Side-chain swaps in an antibody Fv against a DUF4242 protein

The target was a bacterial DUF4242 domain-containing protein.

Target sequence: MPRYLIERDLPGAANLTTEDLAKIARTSNDAVASLGVPYTWVTSYVAGDKIYCVHEAQDAETIREHARRGGFPCTLVAEVTNEFGPQTADLMPAR

Starting Fv, numbered sequentially along each chain: VH: QITLKESGPTLVKPTQTLTLTCTFSGFDFVALAILISWIRQPPGKALEWLASITDINEKNYNPSLKSRLTVTKDTSKNQVVLTMTNMDPVDTATYYCARVLKNTADYWGQGTLVTVSS VL: DIQMTQSPSSLSTSVGDRVTITCRASQDIYSFLAWYQQKPGKAPKLLIYDASNLQSGVASRFSGSGSGTDFTFTISSLQPEDVATYFCQQAVDFSLTFGQGTKLEIK

All structures and binding effects described here were computed, and none was measured.

Step 1. Heavy-chain Ala33Gly replaced an alanine that lay against target Gly70 and shared a backbone hydrogen bond with it. Carrying this swap, the binder was predicted to attach more firmly, and it became the current lead. Gly33 only grazed target Arg69, Gly70 and Gly71, and the pose shifted: heavy-chain Leu32 moved from target Gly71 and Phe72 to Asp30 and Ala31, while heavy-chain Glu58 reached target Pro73. Removing the methyl group may have let the loop settle more comfortably.

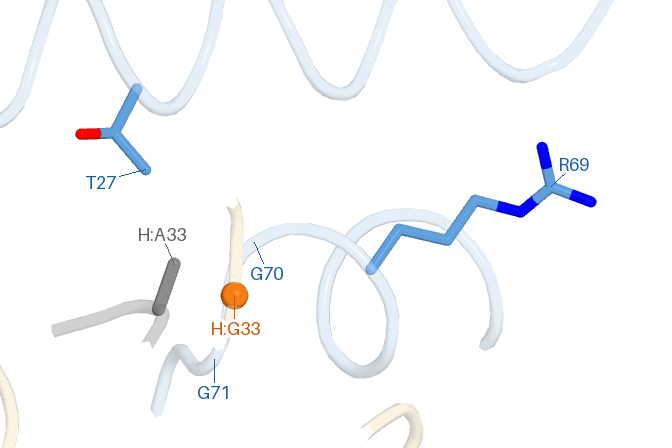
Heavy-chain Ala33Gly, with the old residue gray, the new one orange, and target Thr27, Arg69, Gly70 and Gly71 blue. The close-ups each come from a single predicted structure, whose polar contacts are dashed; some don't hold up in repeat predictions, and the text doesn't count them.

Step 2. Heavy-chain Gly33Glu and Lys102Phe were combined with light-chain Phe94Lys. Gly33 had bordered target Gly70, Lys102 had formed a salt bridge with target Glu65, and Phe94 had rested on target Pro73. With these swaps, the modelled complex seemed far more loosely bound. No reliable pose emerged. Losing the salt bridge or crowding position 33 could have contributed, but the effects were inseparable.

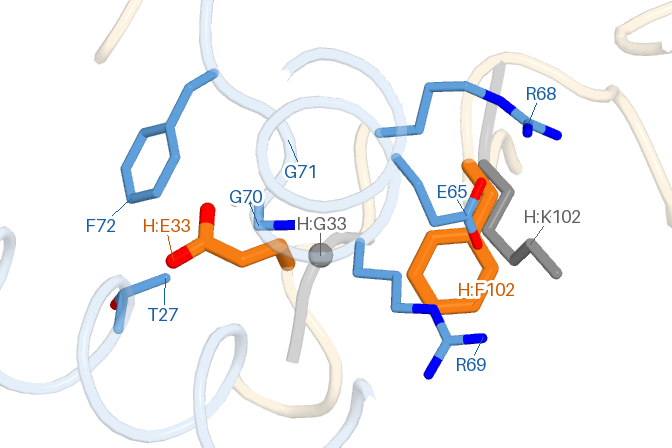
Heavy-chain Lys102Phe and Gly33Glu, overlaid on the earlier pose near target Glu65, Arg68 and Gly70.

Step 3. Heavy-chain Gly33Asn and Ile56Thr accompanied light-chain Phe32Arg. Gly33 had skirted target Gly70, Ile56 had touched target Lys23 and Ile24, and Phe32 had covered target Glu61, Glu65 and Arg68. Against this variant, the current lead was predicted to remain much the better binder. The variant could not be placed confidently, perhaps because two nonpolar contact residues had become polar.

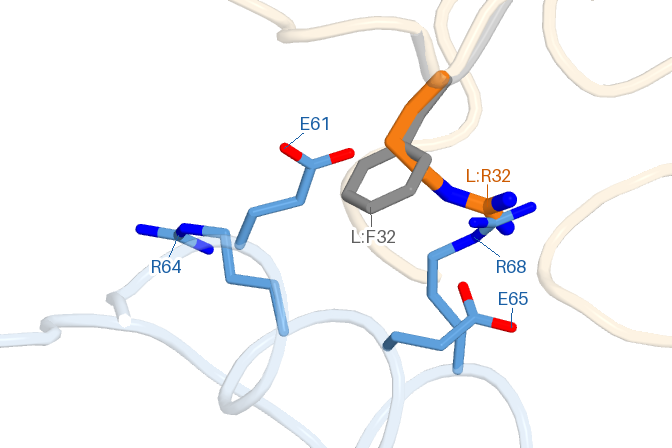
Light-chain Phe32Arg, overlaid on the earlier pose near target Glu61, Arg64, Glu65 and Arg68.

Step 4. Heavy-chain Ile56Gln alone changed the residue lying against target Lys23 and Ile24. The binder with this swap fell far short of the current lead in the predictions. Its pose was uncertain, but a polar amide probably suited the target's isoleucine and the hydrocarbon stem of its lysine poorly.

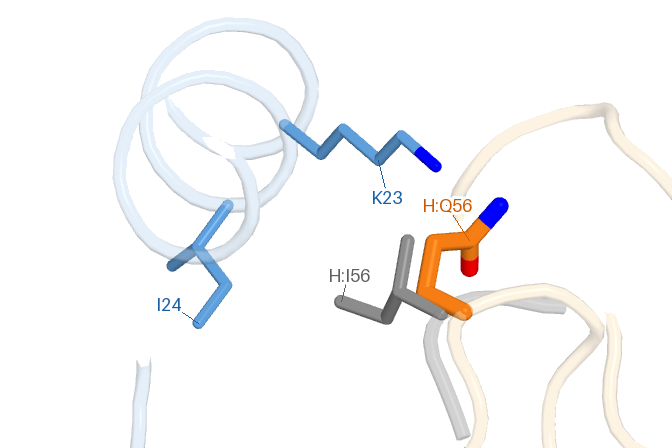
Heavy-chain Ile56Gln, overlaid on the earlier pose near target Lys23 and Ile24.

Step 5. Heavy-chain Leu32Asp and Ile56Trp joined light-chain Tyr30Gly. Leu32 had contacted target Asp30, Ala31 and Arg69, Ile56 target Lys23 and Ile24, and Tyr30 target Glu61 and Arg64. Carrying all three, the binder was expected to attach far less firmly. No dependable pose was found. Repulsion from target Asp30, the bulk of tryptophan and the missing tyrosine ring were all plausible causes.

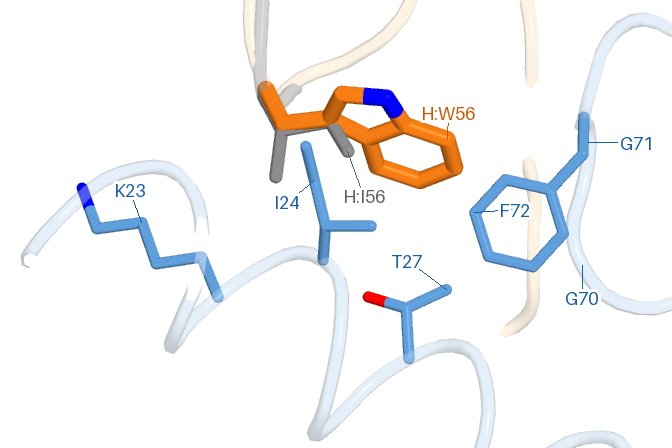
Heavy-chain Ile56Trp, overlaid on the earlier pose near target Lys23, Ile24 and Thr27.

Step 6. Light-chain Ala91Trp altered a residue whose backbone hydrogen-bonded to target Arg68. With tryptophan, the computed complex seemed much more loosely bound. Its geometry was unresolved, although the large ring probably left too little room for that arginine.

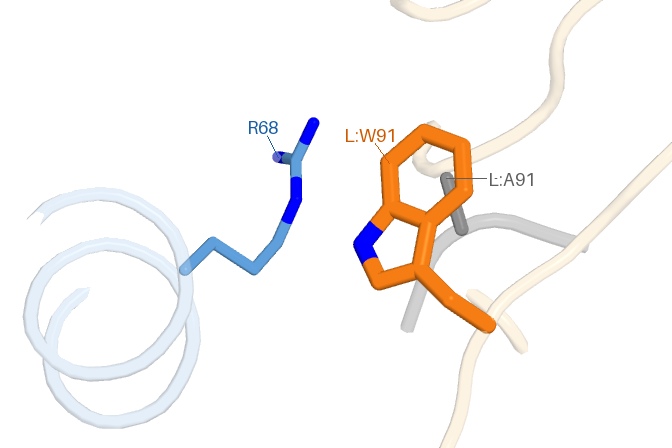
Light-chain Ala91Trp, overlaid on the earlier pose near target Arg68.

Step 7. Heavy-chain Glu58Pro replaced a glutamate resting on target Leu10 and Pro73. The predictions left the current lead the better binder by a wide margin. The variant had no trustworthy pose. Proline restricts the backbone and lacks an amide hydrogen, so it may have distorted CDR-H2.

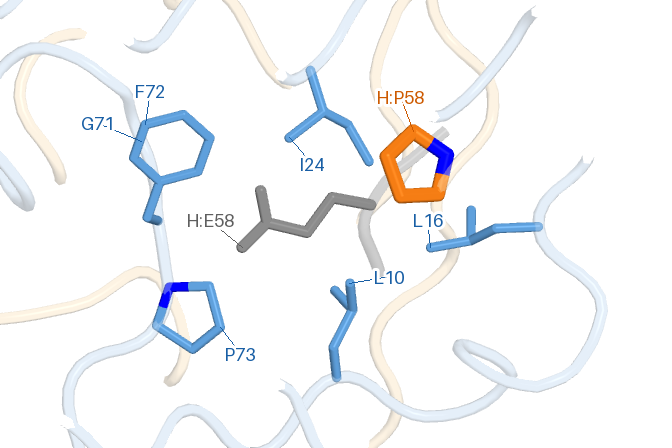
Heavy-chain Glu58Pro with target Leu10, Ile24, Phe72 and Pro73.

Step 8. Heavy-chain Glu58Ile exchanged the same glutamate beside target Leu10 and Pro73. The binder with isoleucine was predicted to outbind the current lead and took its place. Ile58 kept both contacts and added target Ile24 and Phe72, suggesting that this hydrophobic patch preferred a branched hydrocarbon to a charge. Heavy-chain Ile56 also reached target Thr27, heavy-chain Asn60 hydrogen-bonded to the backbone of target Asp9, and light-chain Tyr30 traded target Arg64 for Ala60.

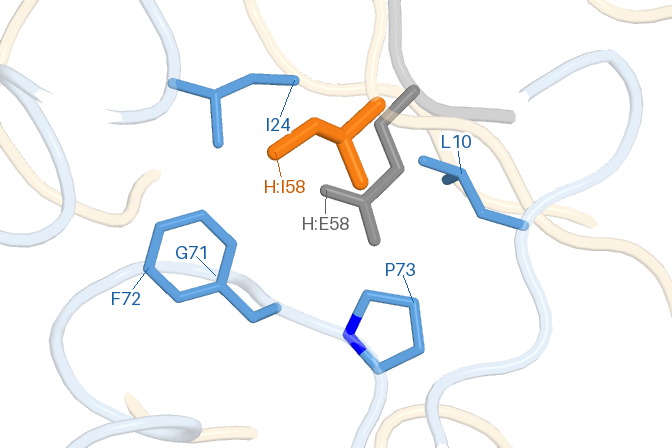
Heavy-chain Glu58Ile with target Leu10, Ile24, Phe72 and Pro73.

Step 9. Light-chain Val92Glu changed a valine that leaned on target Arg64. Carrying glutamate, the binder was predicted to attach less firmly. Glu92 kept the contact and added a salt bridge to that arginine, while light-chain Asp93 lost its hydrogen bond to the backbone of target Cys74. The new ion pair may not have repaid the cost of stripping water from the charges.

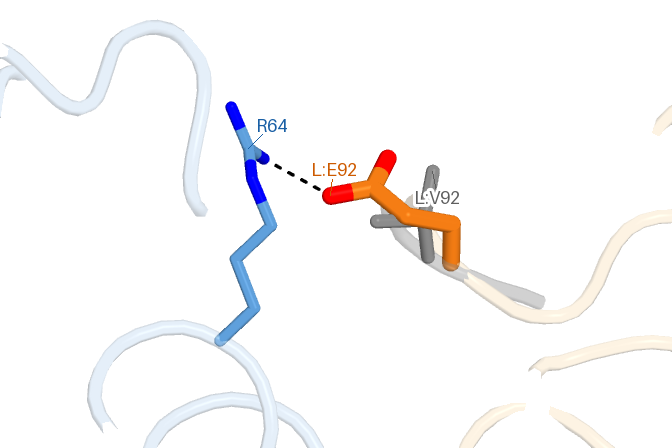
Light-chain Val92Glu beside target Arg64.

Step 10. Heavy-chain Asn103Tyr replaced an asparagine in contact with target Arg68. With tyrosine, the modelled complex seemed about as tightly bound, and the swap was not kept. Tyr103 still touched target Arg68 and hydrogen-bonded to the backbone of target Phe72, but the bond from light-chain Asp93 to target Cys74 disappeared. Gain and loss may have cancelled.

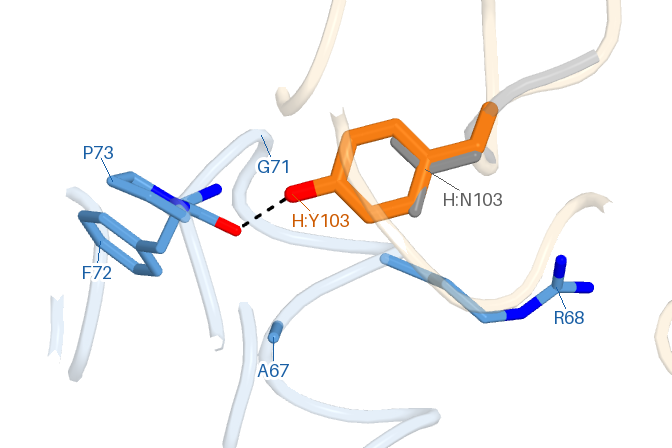
Heavy-chain Asn103Tyr with target Arg68, Phe72 and Pro73.

Step 11. Heavy-chain Leu32Met and Gly33Arg came with light-chain Ala91Glu. Leu32 had touched target Asp30 and Ala31, Gly33 had brushed target Gly70, and the Ala91 backbone had bonded to target Arg68. After these swaps, the current lead remained by far the better predicted binder. Arg33 met target Gly70 and Glu91 added a salt bridge to target Arg68, but Met32 made little contact, and the hydrogen bonds to target Asp9 and Cys74 were lost. Long side chains at two formerly small positions may have unsettled the interface.

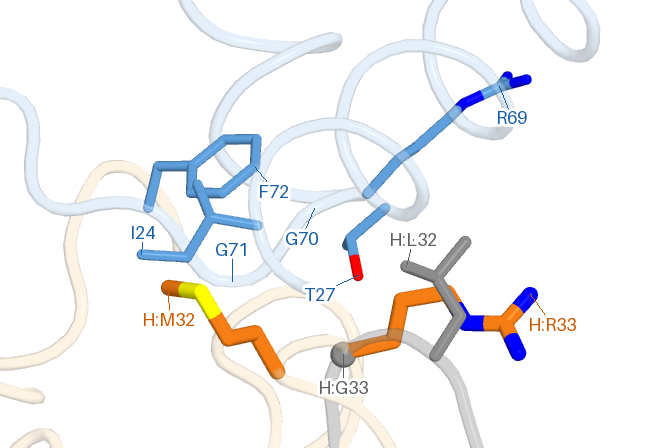
Heavy-chain Leu32Met and Gly33Arg near target Thr27 and Gly70, with the old binder overlaid on the new pose.

Step 12. Light-chain Phe94Asp replaced a ring spanning target Gly71, Phe72 and Pro73. The binder with aspartate roughly matched the current lead in computed binding and was not adopted. Asp94 touched only target Pro73, and the hydrogen bonds to target Asp9 and Cys74 again vanished. Neither the ring nor those bonds therefore appeared essential.

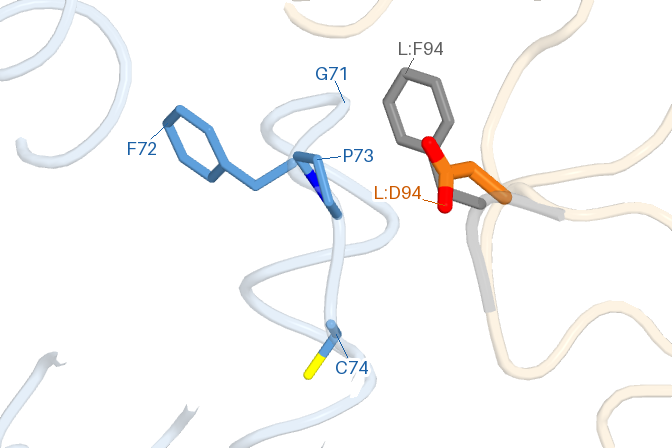
Light-chain Phe94Asp with target Gly71, Phe72, Pro73 and Cys74.

Step 13. Heavy-chain Asn60Arg and Tyr61Phe were tried with light-chain Phe32Pro. Asn60 had bonded to the backbone of target Asp9, Tyr61 had rested on target Pro11, and Phe32 on target Glu61 and Arg68. Carrying these swaps, the binder was expected to attach much less firmly. No pose was convincing. Proline may have disrupted CDR-L1 packing, although no swap could be singled out.

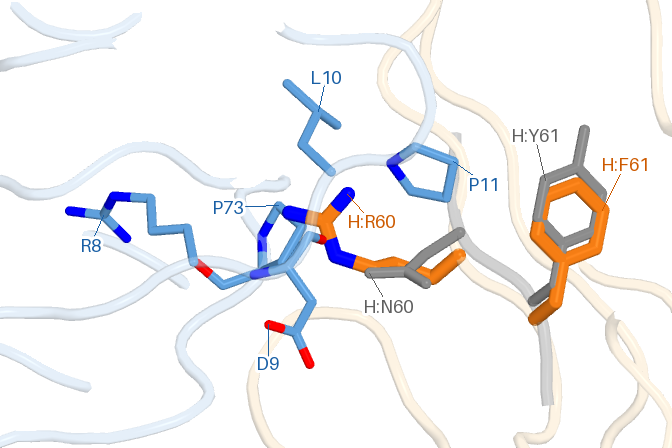
Heavy-chain Asn60Arg and Tyr61Phe, overlaid on the earlier pose near target Asp9, Pro11 and Pro73.

Step 14. Heavy-chain Val30Ser accompanied light-chain Ser31Lys and Phe94Val. Only Phe94 had made steady contacts, with target Gly71, Phe72 and Pro73. With the three swaps, the modelled complex seemed more tightly bound, and the variant became the current lead. Ser30 made no steady contact, Lys31 grazed target Glu61, and Val94 retained target Pro73. Heavy-chain Leu35 and Asn60 gained contacts with target Gly71 and Pro73, respectively. The smaller valine may have let the heavy chain approach, and lysine may have added charge attraction, but neither effect was isolated.

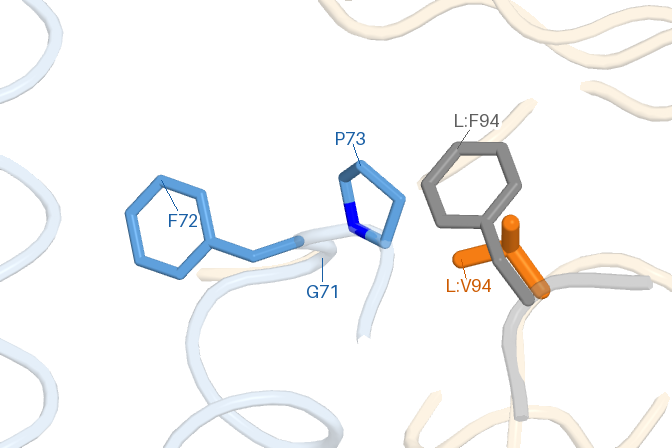
Light-chain Phe94Val with target Gly71, Phe72 and Pro73.

Step 15. Light-chain Val92Gln changed the valine beside target Arg64. With this swap made, the current lead was approximately matched as a predicted binder and stayed in place. Gln92 preserved the contact, while heavy-chain Leu35 lost touch with target Gly71. This position seemed to accept a neutral amide more readily than the earlier acid.

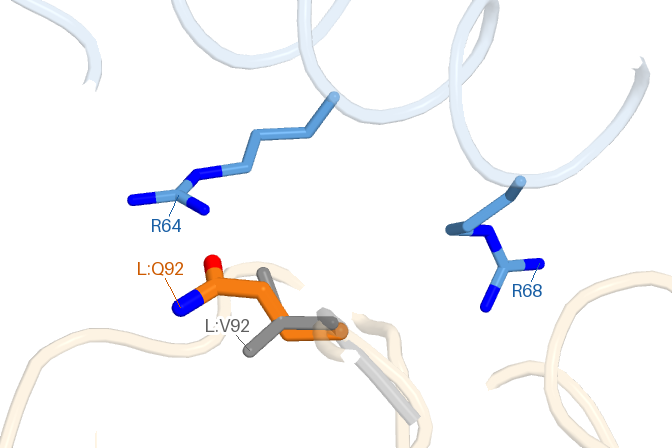
Light-chain Val92Gln beside target Arg64 and Arg68.

Step 16. Heavy-chain Ile56Thr and Lys102Tyr were combined with light-chain Val94Phe. Ile56 had contacted target Lys23, Ile24 and Thr27, Lys102 target Glu65 and Arg68, and Val94 target Pro73. This binder greatly underperformed the current lead in the predictions. Thr56 reached only target Lys23, Tyr102 lay on target Arg68 and Arg69 without the salt bridge to Glu65, and Phe94 stayed on target Pro73. Contacts elsewhere with target Asp9, Ala60 and Gly71 were lost. Reduced hydrophobic packing and the missing charge pair probably both contributed.

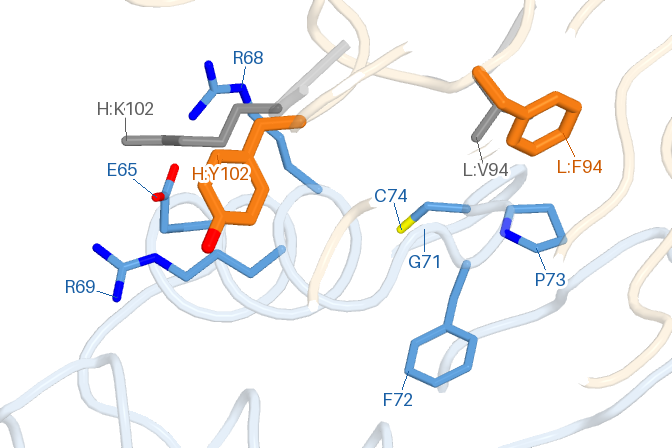
Heavy-chain Lys102Tyr and light-chain Val94Phe with target Glu65, Arg68, Arg69 and Pro73.

Step 17. Heavy-chain Tyr61Arg replaced a tyrosine that by then only brushed target Pro11. Carrying arginine, the binder was predicted to attach with about equal firmness, and the current lead was retained. Arg61 made similarly faint contact, suggesting a peripheral position.

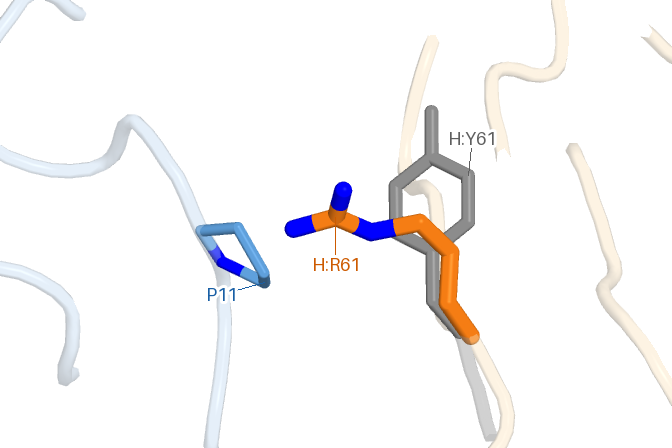
Heavy-chain Tyr61Arg beside target Pro11.

The best design overall came from step 14 and was predicted to bind far better than the starting Fv, with a confidently modelled interface. It carried heavy-chain Val30Ser, Ala33Gly and Glu58Ile, and light-chain Ser31Lys and Phe94Val.

Final sequences: VH: QITLKESGPTLVKPTQTLTLTCTFSGFDFSALGILISWIRQPPGKALEWLASITDINIKNYNPSLKSRLTVTKDTSKNQVVLTMTNMDPVDTATYYCARVLKNTADYWGQGTLVTVSS VL: DIQMTQSPSSLSTSVGDRVTITCRASQDIYKFLAWYQQKPGKAPKLLIYDASNLQSGVASRFSGSGSGTDFTFTISSLQPEDVATYFCQQAVDVSLTFGQGTKLEIK

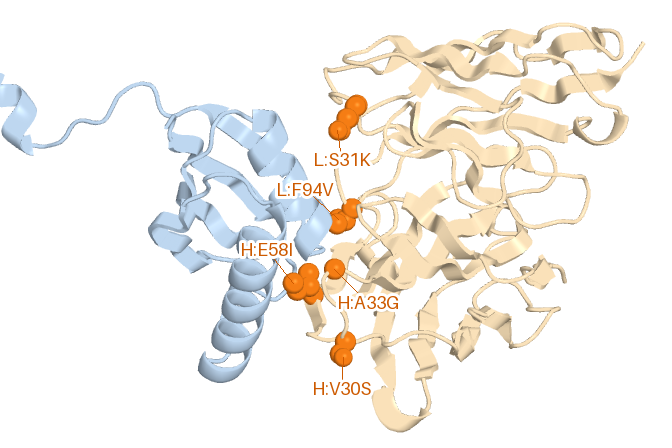
The final complex, with the target pale blue, the binder pale orange, and side chains differing from the start as orange spheres.

The predictions favored branched hydrophobic side chains at heavy-chain positions 56 and 58, the first against target Lys23, Ile24 and Thr27, the second against target Leu10 and Phe72. They also favored small residues at two sites: heavy-chain Gly33 beside target Gly70, and light-chain Ala91 beside target Arg68. That arginine was further held by the light-chain Phe32 ring, a salt bridge from light-chain Asp50, and heavy-chain Lys102, which also paired with target Glu65. Support for keeping Phe32 and Lys102 came only from combined swaps, and Asp50 was never varied. Light-chain position 94 needed no ring to meet target Pro73, and position 92 fared best uncharged. The predictions disfavored a polar residue at heavy-chain 56, proline at heavy-chain 58 and bulk at light-chain 91, and neither variant that added a salt bridge to a target arginine improved computed binding.